# Minibinder replacements against a Myxococcia acyl carrier protein

The target was acyl carrier protein from Myxococcia, possibly a single domain of it.

Target sequence: MSRAEILGRIQLMMKELFELDSVRVQPDARLVEDLELDSLDAIDLAVKVEETTGLAFDEARIRELRTVDDVIVAIEGIVSAQGLPALRSLAPAQTDR

Starting binder: PEESEEERRRREERKRRRREFIARESPELEDFIRDWARGDPDPSDAIIRLIKEALRRYRRESR

Computed backbone of the complex, before any changes:
């Protein structure tokens, strides 16, 4: 799964959770300074990722998030550790039918 | 286009409601939210786990 695909999924999550326009959600955007998100928002995003993917997003990783790129890297690392089947959970509810 | 004042106000109100929900979940979270509001400290792993649990409930209840 490419970084562009991951970015697109993050943009949808941030639009749903925070009402942020996707044009603002770019890899270089800083979560706090540019997007006006706080540390609770970062945790909320992580919970959304866990709910939609089934991936474990551990607390140390969450604490390290500063930019959208950090979220991309974290998801890339989780995918690497847990394998490609977990990524199909990012699709809508019907993925294997 | 650019975010309107109404959109910003709605986003800030949503954040406030979420904070209030989290603070009610336990004395540990109430203390954390109080300290966080003063300086936004990095939460511990234990606090993050409690916040995750609270947010899962919050999202179920508020959709």
């Amino acid at each position: 799964m490419s970084r562009a695909e991951i970015l697109g999924r993050i943009q949808l999550m941030m639009k749903e959770l925070f009402e942020l326009d996707s044009v603002r959600v770019q890899p270089d955007a800083r979560l706090v300074e540019d997007l006006e998100l706080d540390s609770l928002d970062a945790i909320d995003l992580a919970v959304k990722v866990e709910e939609t993917t089934g991936l474990a997003f551990d607390e140390a990783r969450i604490r390290e998030l500063r930019t959208v790129d950090d979220v991309i890297v974290a998801i890339e690392g989780i995918v690497s550790a847990q394998g490609l089947p977990a990524l199909r959970s990012l699709a809508p509810a019907q993925t294997d039918r | 286009p650019e975010e309107s004042e109404e959109e910003r106000r709605r986003r800030e109100e949503r954040k406030r409601r979420r904070r209030e929900f989290i603070a009610r979940e336990s004395p540990e979270l109430e203390d954390f939210i109080r300290d966080w509001a003063r300086g936004d400290p990095d939460p511990s792993d234990a606090i993050i786990r409690l916040i995750k649990e609270a947010l899962r409930r919050y999202r179920r209840e508020s959709r």

All structures and effects on binding here were computational predictions, and none was measured.

## Helices 1 and 3 against the acidic surface

Round 1 combined the binder replacements p.Asp40Tyr, p.Ile51Phe, p.Lys52Glu and p.Arg56His, and predicted binding was much weaker. In the starting design, loop residue Asp40 had hydrogen-bonded to target Ser39. On helix 3, Ile51 had rested against target Leu40 and Ile43, Lys52 had formed salt bridges with target Glu50 and Glu59, and Arg56 had shared that Glu50. The variant could not be placed reliably, so its contacts were unknown. Charge reversal at binder position 52 was a plausible cause, though not an isolated one.

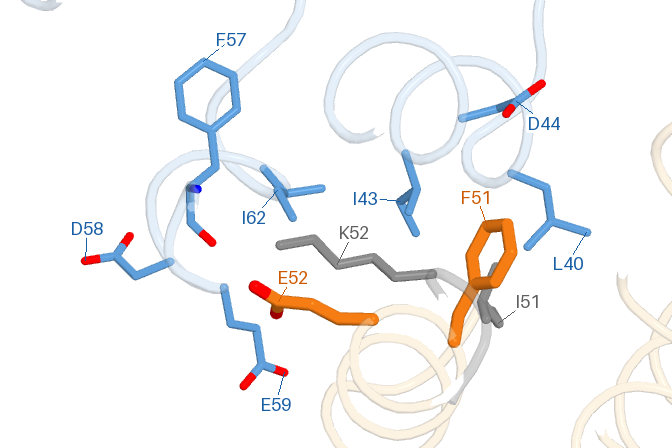
Replacements p.Lys52Glu and p.Ile51Phe, with old side chains gray, new ones orange, and target residues including Leu40, Ile43 and Glu59 blue. Each close-up shows one of several predicted models, with close polar atoms joined by dashes; only those that persist from model to model count as bonds in the text.

Round 2 tried p.Glu3Thr, p.Lys15Pro, p.Arg18His and p.Asp40Tyr, giving a far poorer predicted binder. On helix 1, Lys15 had bonded to target Asp41 and the Glu36 backbone, while Arg18 had bridged target Asp38, Asp41 and Asp44. His18 only grazed the target, and the other new residues made no lasting contact. Losing positive charge over this acidic patch probably hurt, and proline may also have distorted the helix.

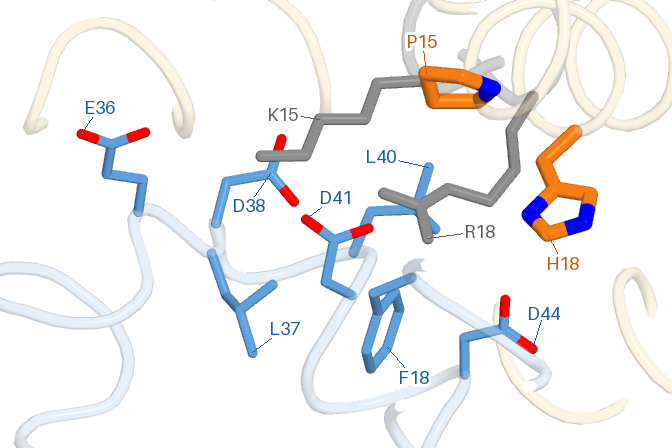
Replacements p.Arg18His and p.Lys15Pro with target Glu36, Asp38, Leu40, Asp41 and Asp44.

In round 3, p.Asp40Tyr and p.Ile48Val weakened predicted binding. Tyr40 lacked the aspartate's hydrogen bond to target Ser39. Val48 on helix 3 still met target Ile43 and Glu59, as isoleucine had, but with less nonpolar surface to offer. Either change could have been responsible.

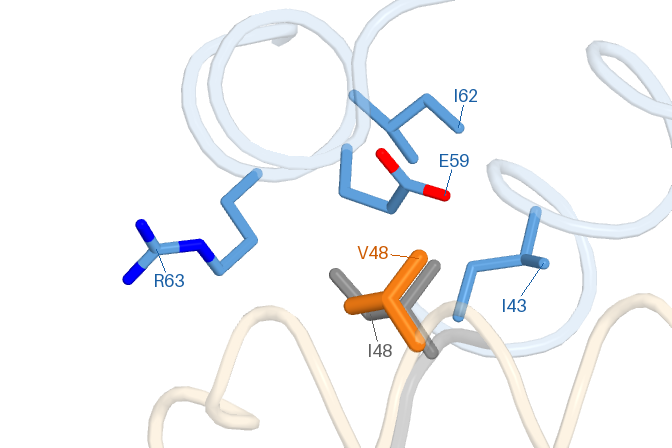
Replacement p.Ile48Val among target Ile43, Glu59, Ile62 and Arg63.

Round 4, with p.Arg14Leu and p.Arg59Leu, produced a poorer predicted binder. Arg14 on helix 1 had paired with target Glu19, and Arg59 on helix 3 with target Asp44 and Glu51. The leucines hardly reached the target, and binder Arg18 also lost its bridge to target Asp38. Salt bridges had apparently been given up for little hydrophobic contact in return.

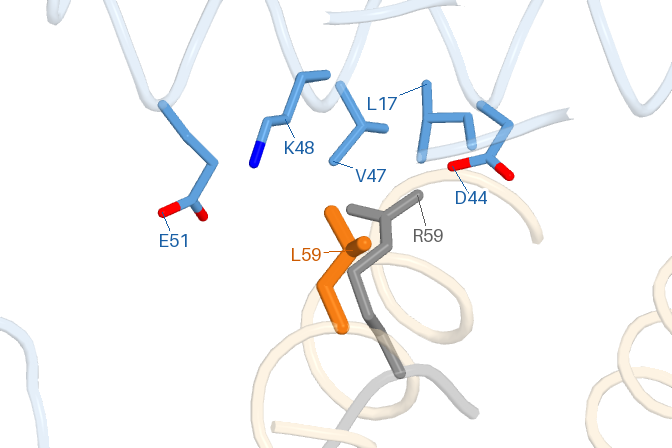
Replacement p.Arg59Leu with target Asp44, Val47, Lys48 and Glu51.

Round 5 introduced p.Glu3Tyr and p.Arg49Ser, leaving predicted binding about the same. Glu3, in the binder's N-terminal loop, had sat near the like charge of target Glu36, whereas Tyr3 brushed target Asp21. Ser49 on helix 3 gave up the arginine's salt bridge to target Glu59. Either that bridge mattered little or relief of repulsion offset its loss. The starting sequence remained the working design.

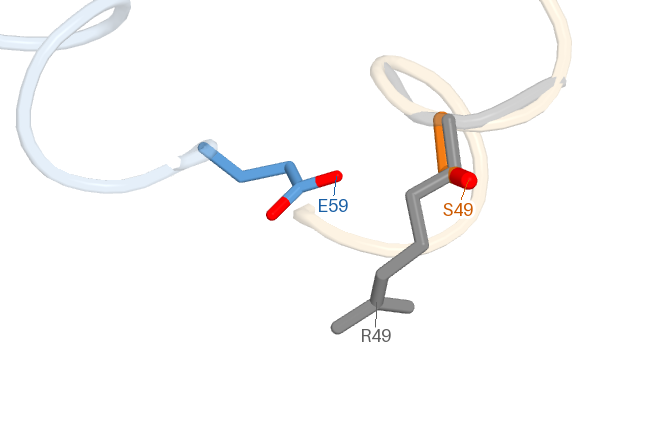
Replacement p.Arg49Ser beside target Glu59.

Round 6 brought p.Arg10Tyr, p.Asp42Phe, p.Asp45Met and p.Arg49Gln, and predicted binding became far weaker. Tyr10 on helix 1 settled against target Glu19, and Phe42 in a loop reached target Arg63. On helix 3, however, Met45 and Gln49 disengaged, removing salt bridges to target Arg63 and Glu59 respectively. The backbone of binder Pro43 also lost its hydrogen bond to target Arg63. The aromatic contacts seemingly could not repay these polar losses.

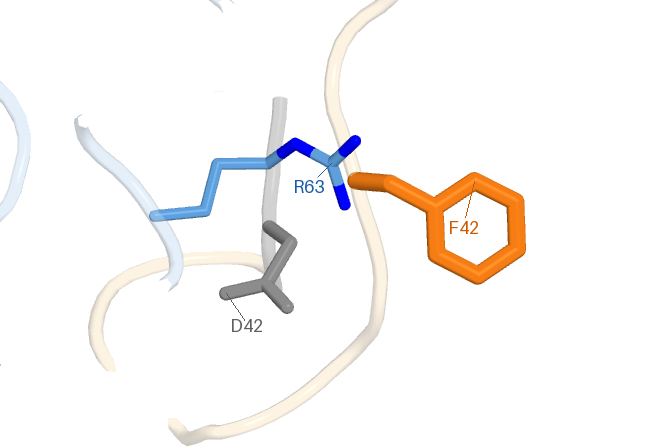
Replacement p.Asp42Phe beside target Arg63.

## The N-terminal loop and helix 1

In round 7, p.Glu3Trp and p.Arg10Lys made a poorer predicted binder. Trp3 lay against target Leu20, Arg24 and Glu36 and hydrogen-bonded to that glutamate, while Lys10 lost the arginine's faint contact with target Glu19. Elsewhere, binder Arg14 lost its salt bridge, and binder Trp36 and Ile51 parted from target Asp38 and Leu40 respectively. The bulky indole may have gained its local contacts by shifting the rest of the interface.

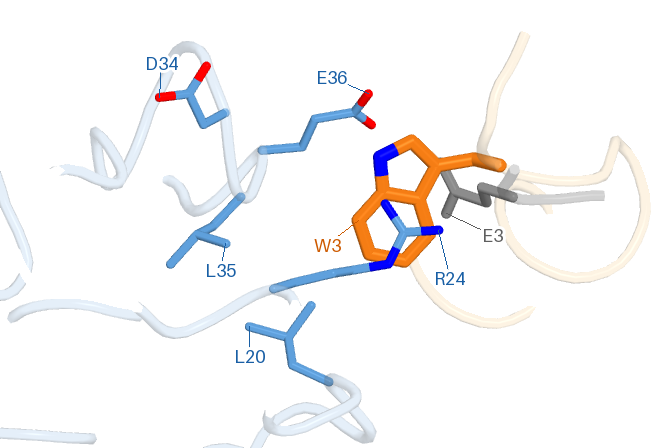
Replacement p.Glu3Trp with target Leu20, Arg24 and Glu36, the old binder overlaid on the new pose.

Round 8 paired p.Glu7Thr with p.Arg63Gln, and predicted binding was stronger. Glu7 on helix 1 had only skirted target Glu19, whereas Thr7 rested against it, and neighbouring binder Arg8 gained a salt bridge to target Glu36. The binder's C-terminal residue 63 had no stable contact in either form. Removing a negative charge near target Glu19 was a reasonable explanation, although the replacements were not separated. Both entered the working design.

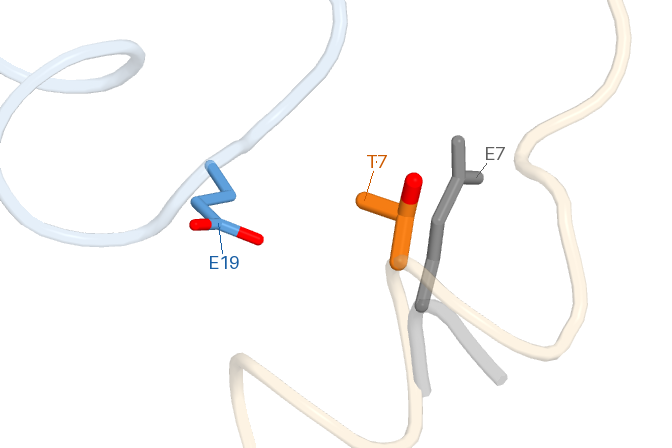
Replacement p.Glu7Thr next to target Glu19.

Round 9 added p.Glu3Leu, p.Lys15Arg, p.Arg19Asn and p.Asp45Leu, yielding a better predicted binder. Glu3 had by then been paired with target Arg24; Leu3 instead nestled among target Leu20, Arg24 and Glu36. Arg15 kept the lysine's bonds and added a bridge to target Asp38, plausibly because its broad guanidinium group can span neighbouring carboxylates. Asn19, like the arginine before it, only grazed target Leu40. On helix 3, Leu45 traded a salt bridge for close contact across target Glu59, Ala60 and Arg63. Binder Pro1 and Arg11 also gained hydrogen bonds. No single replacement could be credited, and all four were carried forward.

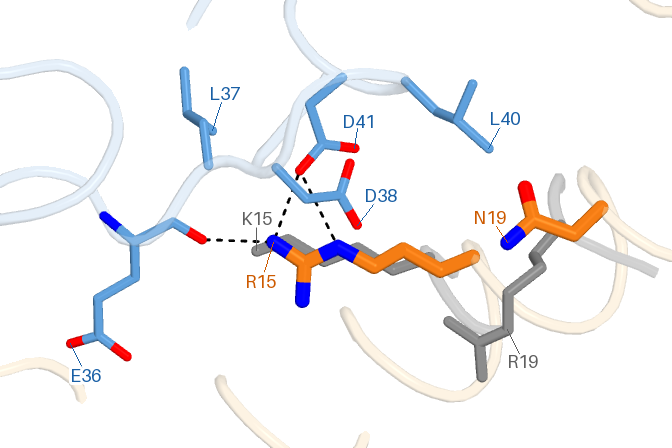
Replacements p.Lys15Arg and p.Arg19Asn with target Glu36, Asp38, Leu40 and Asp41.

With p.Leu3Lys and p.Arg8Gln in round 10, predicted binding was much weaker than for the updated working design. Lys3 left the patch that leucine had covered, perhaps repelled by target Arg24. Neutral Gln8 could not keep the salt bridge to target Glu36, and the backbone of binder Pro1 released target Arg24. The N-terminal end appeared to have lost its hold.

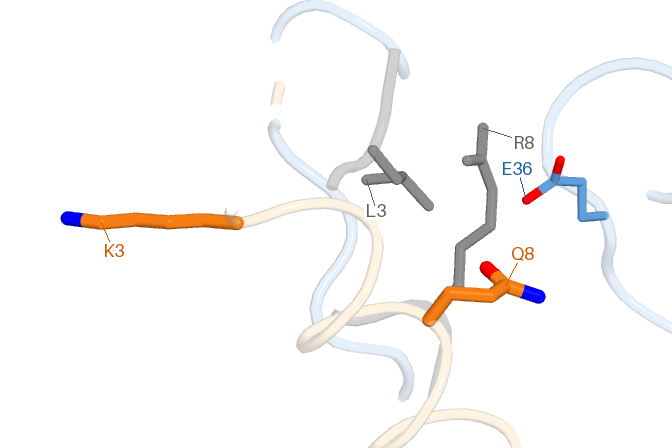
Replacements p.Leu3Lys and p.Arg8Gln with target Glu36, the old binder overlaid on the new pose.

Round 11 tested p.Arg11Tyr, p.Arg14Lys, p.Phe32Arg and p.Arg49Lys, and the result was a far poorer predicted binder. Arg11 on helix 1 had hydrogen-bonded to the target backbone at Phe18, Leu35 and Glu36. Tyr11 leaned on target Phe18 and Glu19 and bonded to target Asp41, but its hydroxyl did not reproduce that network. Lys14 kept the bridge to target Glu19, Lys49 lost the one to target Glu59, and Arg32 on helix 2 dropped a marginal contact with target Leu40. The missing backbone bonds were a likely contributor.

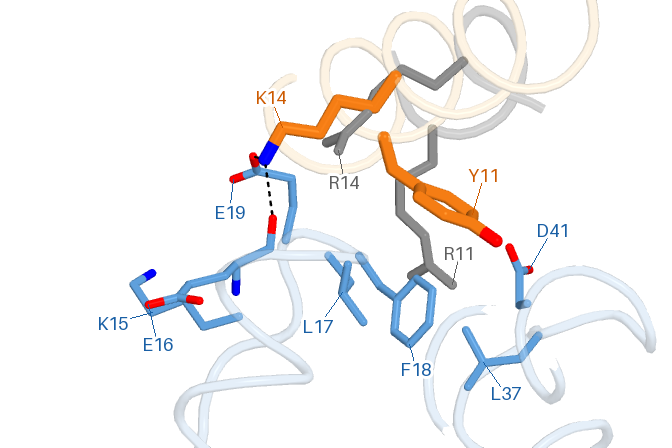
Replacements p.Arg11Tyr and p.Arg14Lys with target Glu16, Leu17, Phe18, Glu19 and Asp41.

In round 12, p.Pro1Gln and p.Ser44Ala left predicted binding much weaker. Both lay in loops. Gln1 preserved the backbone hydrogen bond to target Arg24, and Ala44 brushed target Arg63 where serine had made no lasting contact. Binder Trp36 shifted from target Asp38 toward target Ser39 and Ile43. These modest differences did not explain so large an effect.

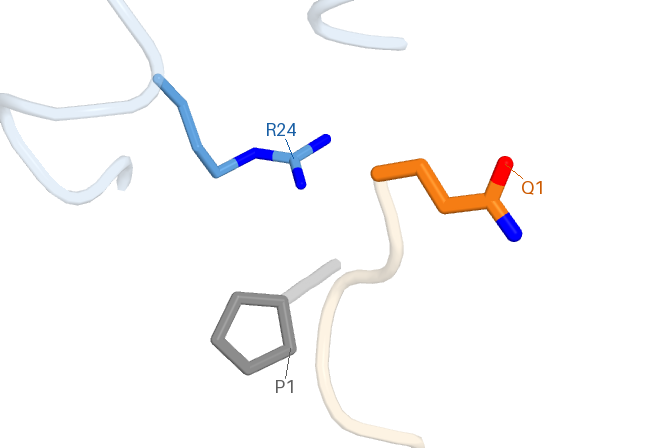
Replacement p.Pro1Gln with target Arg24, the old binder overlaid on the new pose.

Round 13 made the replacements p.Arg10Lys and p.Arg11Ile, which gave a much poorer predicted binder. In the working design, Arg10 formed a salt bridge with target Glu19, a residue Lys10 scarcely reached. Ile11, with no side-chain hydrogen-bond donor, retained only a glancing contact with target Phe18. As in round 11, binder Pro1 and Leu3 lost contacts too, suggesting that Arg11 helped seat the whole N-terminal segment.

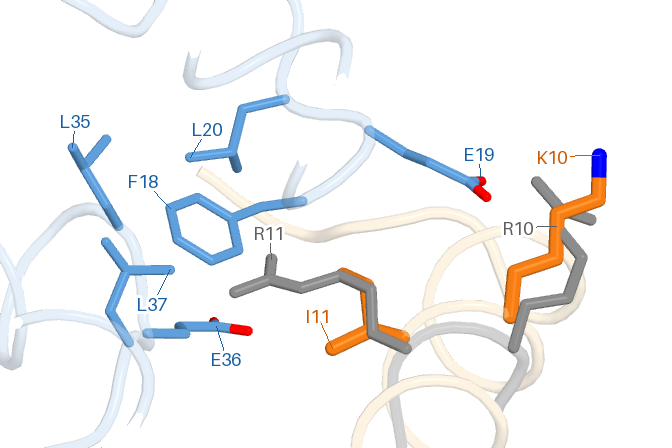
Replacements p.Arg11Ile and p.Arg10Lys with target Phe18, Glu19, Leu35 and Glu36.

## Around the target helix from Ser39 to Glu51

Round 14 combined p.Arg14Pro, p.Trp36Tyr, p.Ile51Val and p.Leu55Asn, and predicted binding was weaker. Pro14 lost the arginine's bonds to target Glu19 and the nearby backbone, and may have strained helix 1. Tyr36 on helix 2 stayed against target Asp38 and Leu40, but its hydrogen bond went to Asp38 instead of Ser39. On helix 3, Val51 kept the isoleucine's partners, while Asn55 lost target Ile43 and gained a hydrogen bond to target Asp44. Binder Arg15 and Arg18 both lost bridges to target Asp38, so the cost may have been spread widely.

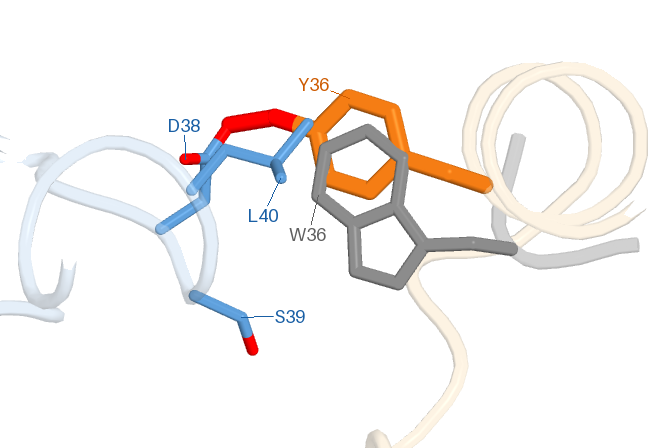
Replacement p.Trp36Tyr with target Asp38, Ser39 and Leu40.

Round 15, with p.Glu25Gln and p.Pro41Ala, gave a better predicted binder. Neither position 25 on helix 1 nor position 41 in the loop before helix 3 engaged the target steadily, before or after, so contacts offered no explanation. Less negative charge near an acidic target, or a more adaptable loop, might have helped. Both replacements joined the working design.

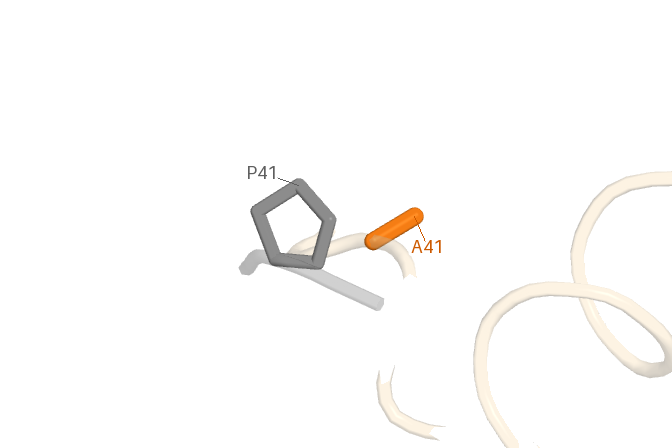
Replacement p.Pro41Ala, with no target residue near enough to be drawn.

In round 16, p.Lys52Asn and p.Arg59Phe made predicted binding far weaker. Lys52 had bridged target Glu50 and Glu59 and bonded to the backbone of target Phe57, whereas the shorter Asn52 kept only target Val47. Phe59 still lay against target Lys48 and Glu51 but lost the arginine's salt bridges to target Asp44 and Glu51. In line with rounds 1 and 4, this stretch of helix 3 seemed to need long, positively charged side chains.

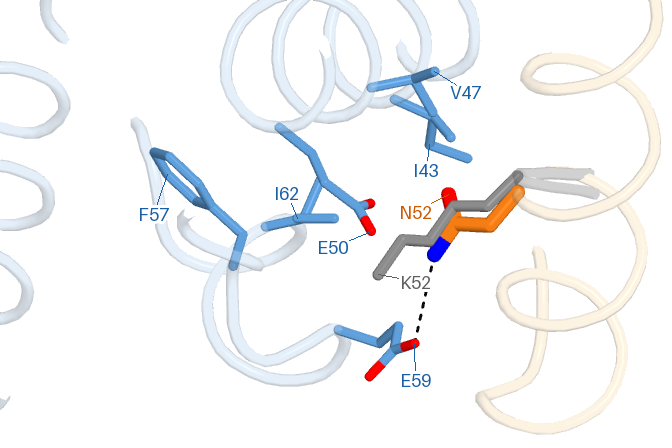
Replacement p.Lys52Asn among target Val47, Glu50, Phe57 and Glu59.

Round 17 tried p.Leu3Asn and p.Arg18Lys, producing a much poorer predicted binder. Polar Asn3 abandoned the leucine's site at target Leu20, Arg24 and Glu36, and binder Arg8 and Arg11 lost their bonds to that glutamate. Lys18 preserved the bridges to target Asp41 and Asp44 but no longer rested on target Leu40. The resemblance to round 10 pointed toward position 3, although a cost from Lys18 could not be excluded.

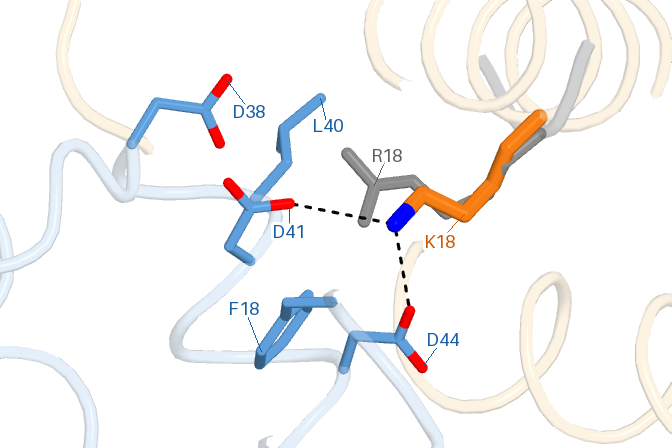
Replacement p.Arg18Lys with target Asp38, Leu40, Asp41 and Asp44.

## The whole interface

The best design was the working design from round 15, carrying p.Glu3Leu, p.Glu7Thr, p.Lys15Arg, p.Arg19Asn, p.Glu25Gln, p.Pro41Ala, p.Asp45Leu and p.Arg63Gln. Its predicted binding was far stronger than that of the starting design, and its interface was modelled with confidence.

Final binder: PELSEETRRRREERRRRRNEFIARQSPELEDFIRDWARGDADPSLAIIRLIKEALRRYRRESQ

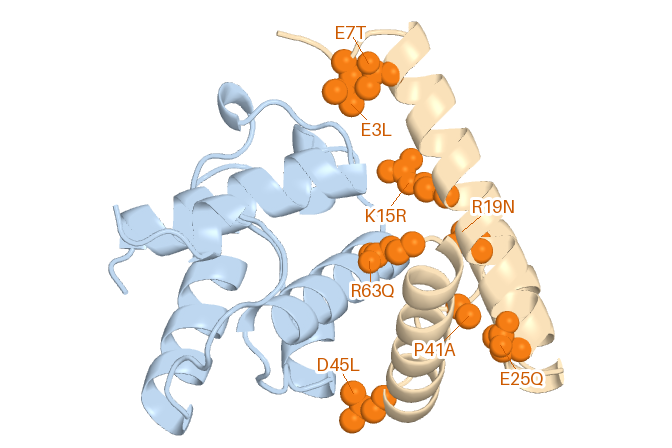
The final complex, with the target pale blue, the binder pale orange, and side chains that differ from the start as orange spheres.

The predictions favored long, positively charged side chains facing the target's acids. On binder helix 1, these were Arg8 at target Glu36, Arg10 and Arg14 at target Glu19, and Arg15 and Arg18 over target Asp38, Asp41 and Asp44. Binder Arg11 added hydrogen bonds to the target backbone. On helix 3, Lys52, Arg56 and Arg59 covered target Asp44, Glu50, Glu51 and Glu59.

They also favored a nonpolar centre, with binder Phe32, Trp36, Ile48, Ile51 and Leu55 over target Leu40, Ile43 and Val47. At the edges, the preferred design had leucine at binder positions 3 and 45 and a small, neutral threonine at position 7.

Predicted binding suffered in designs that neutralized or reversed the main positive charges, put proline in helix 1, replaced Arg11, or exchanged Leu3 for a polar residue. New aromatic contacts at the edges were no guarantee of improvement. Because replacements always came in groups, each single-position preference remained an inference.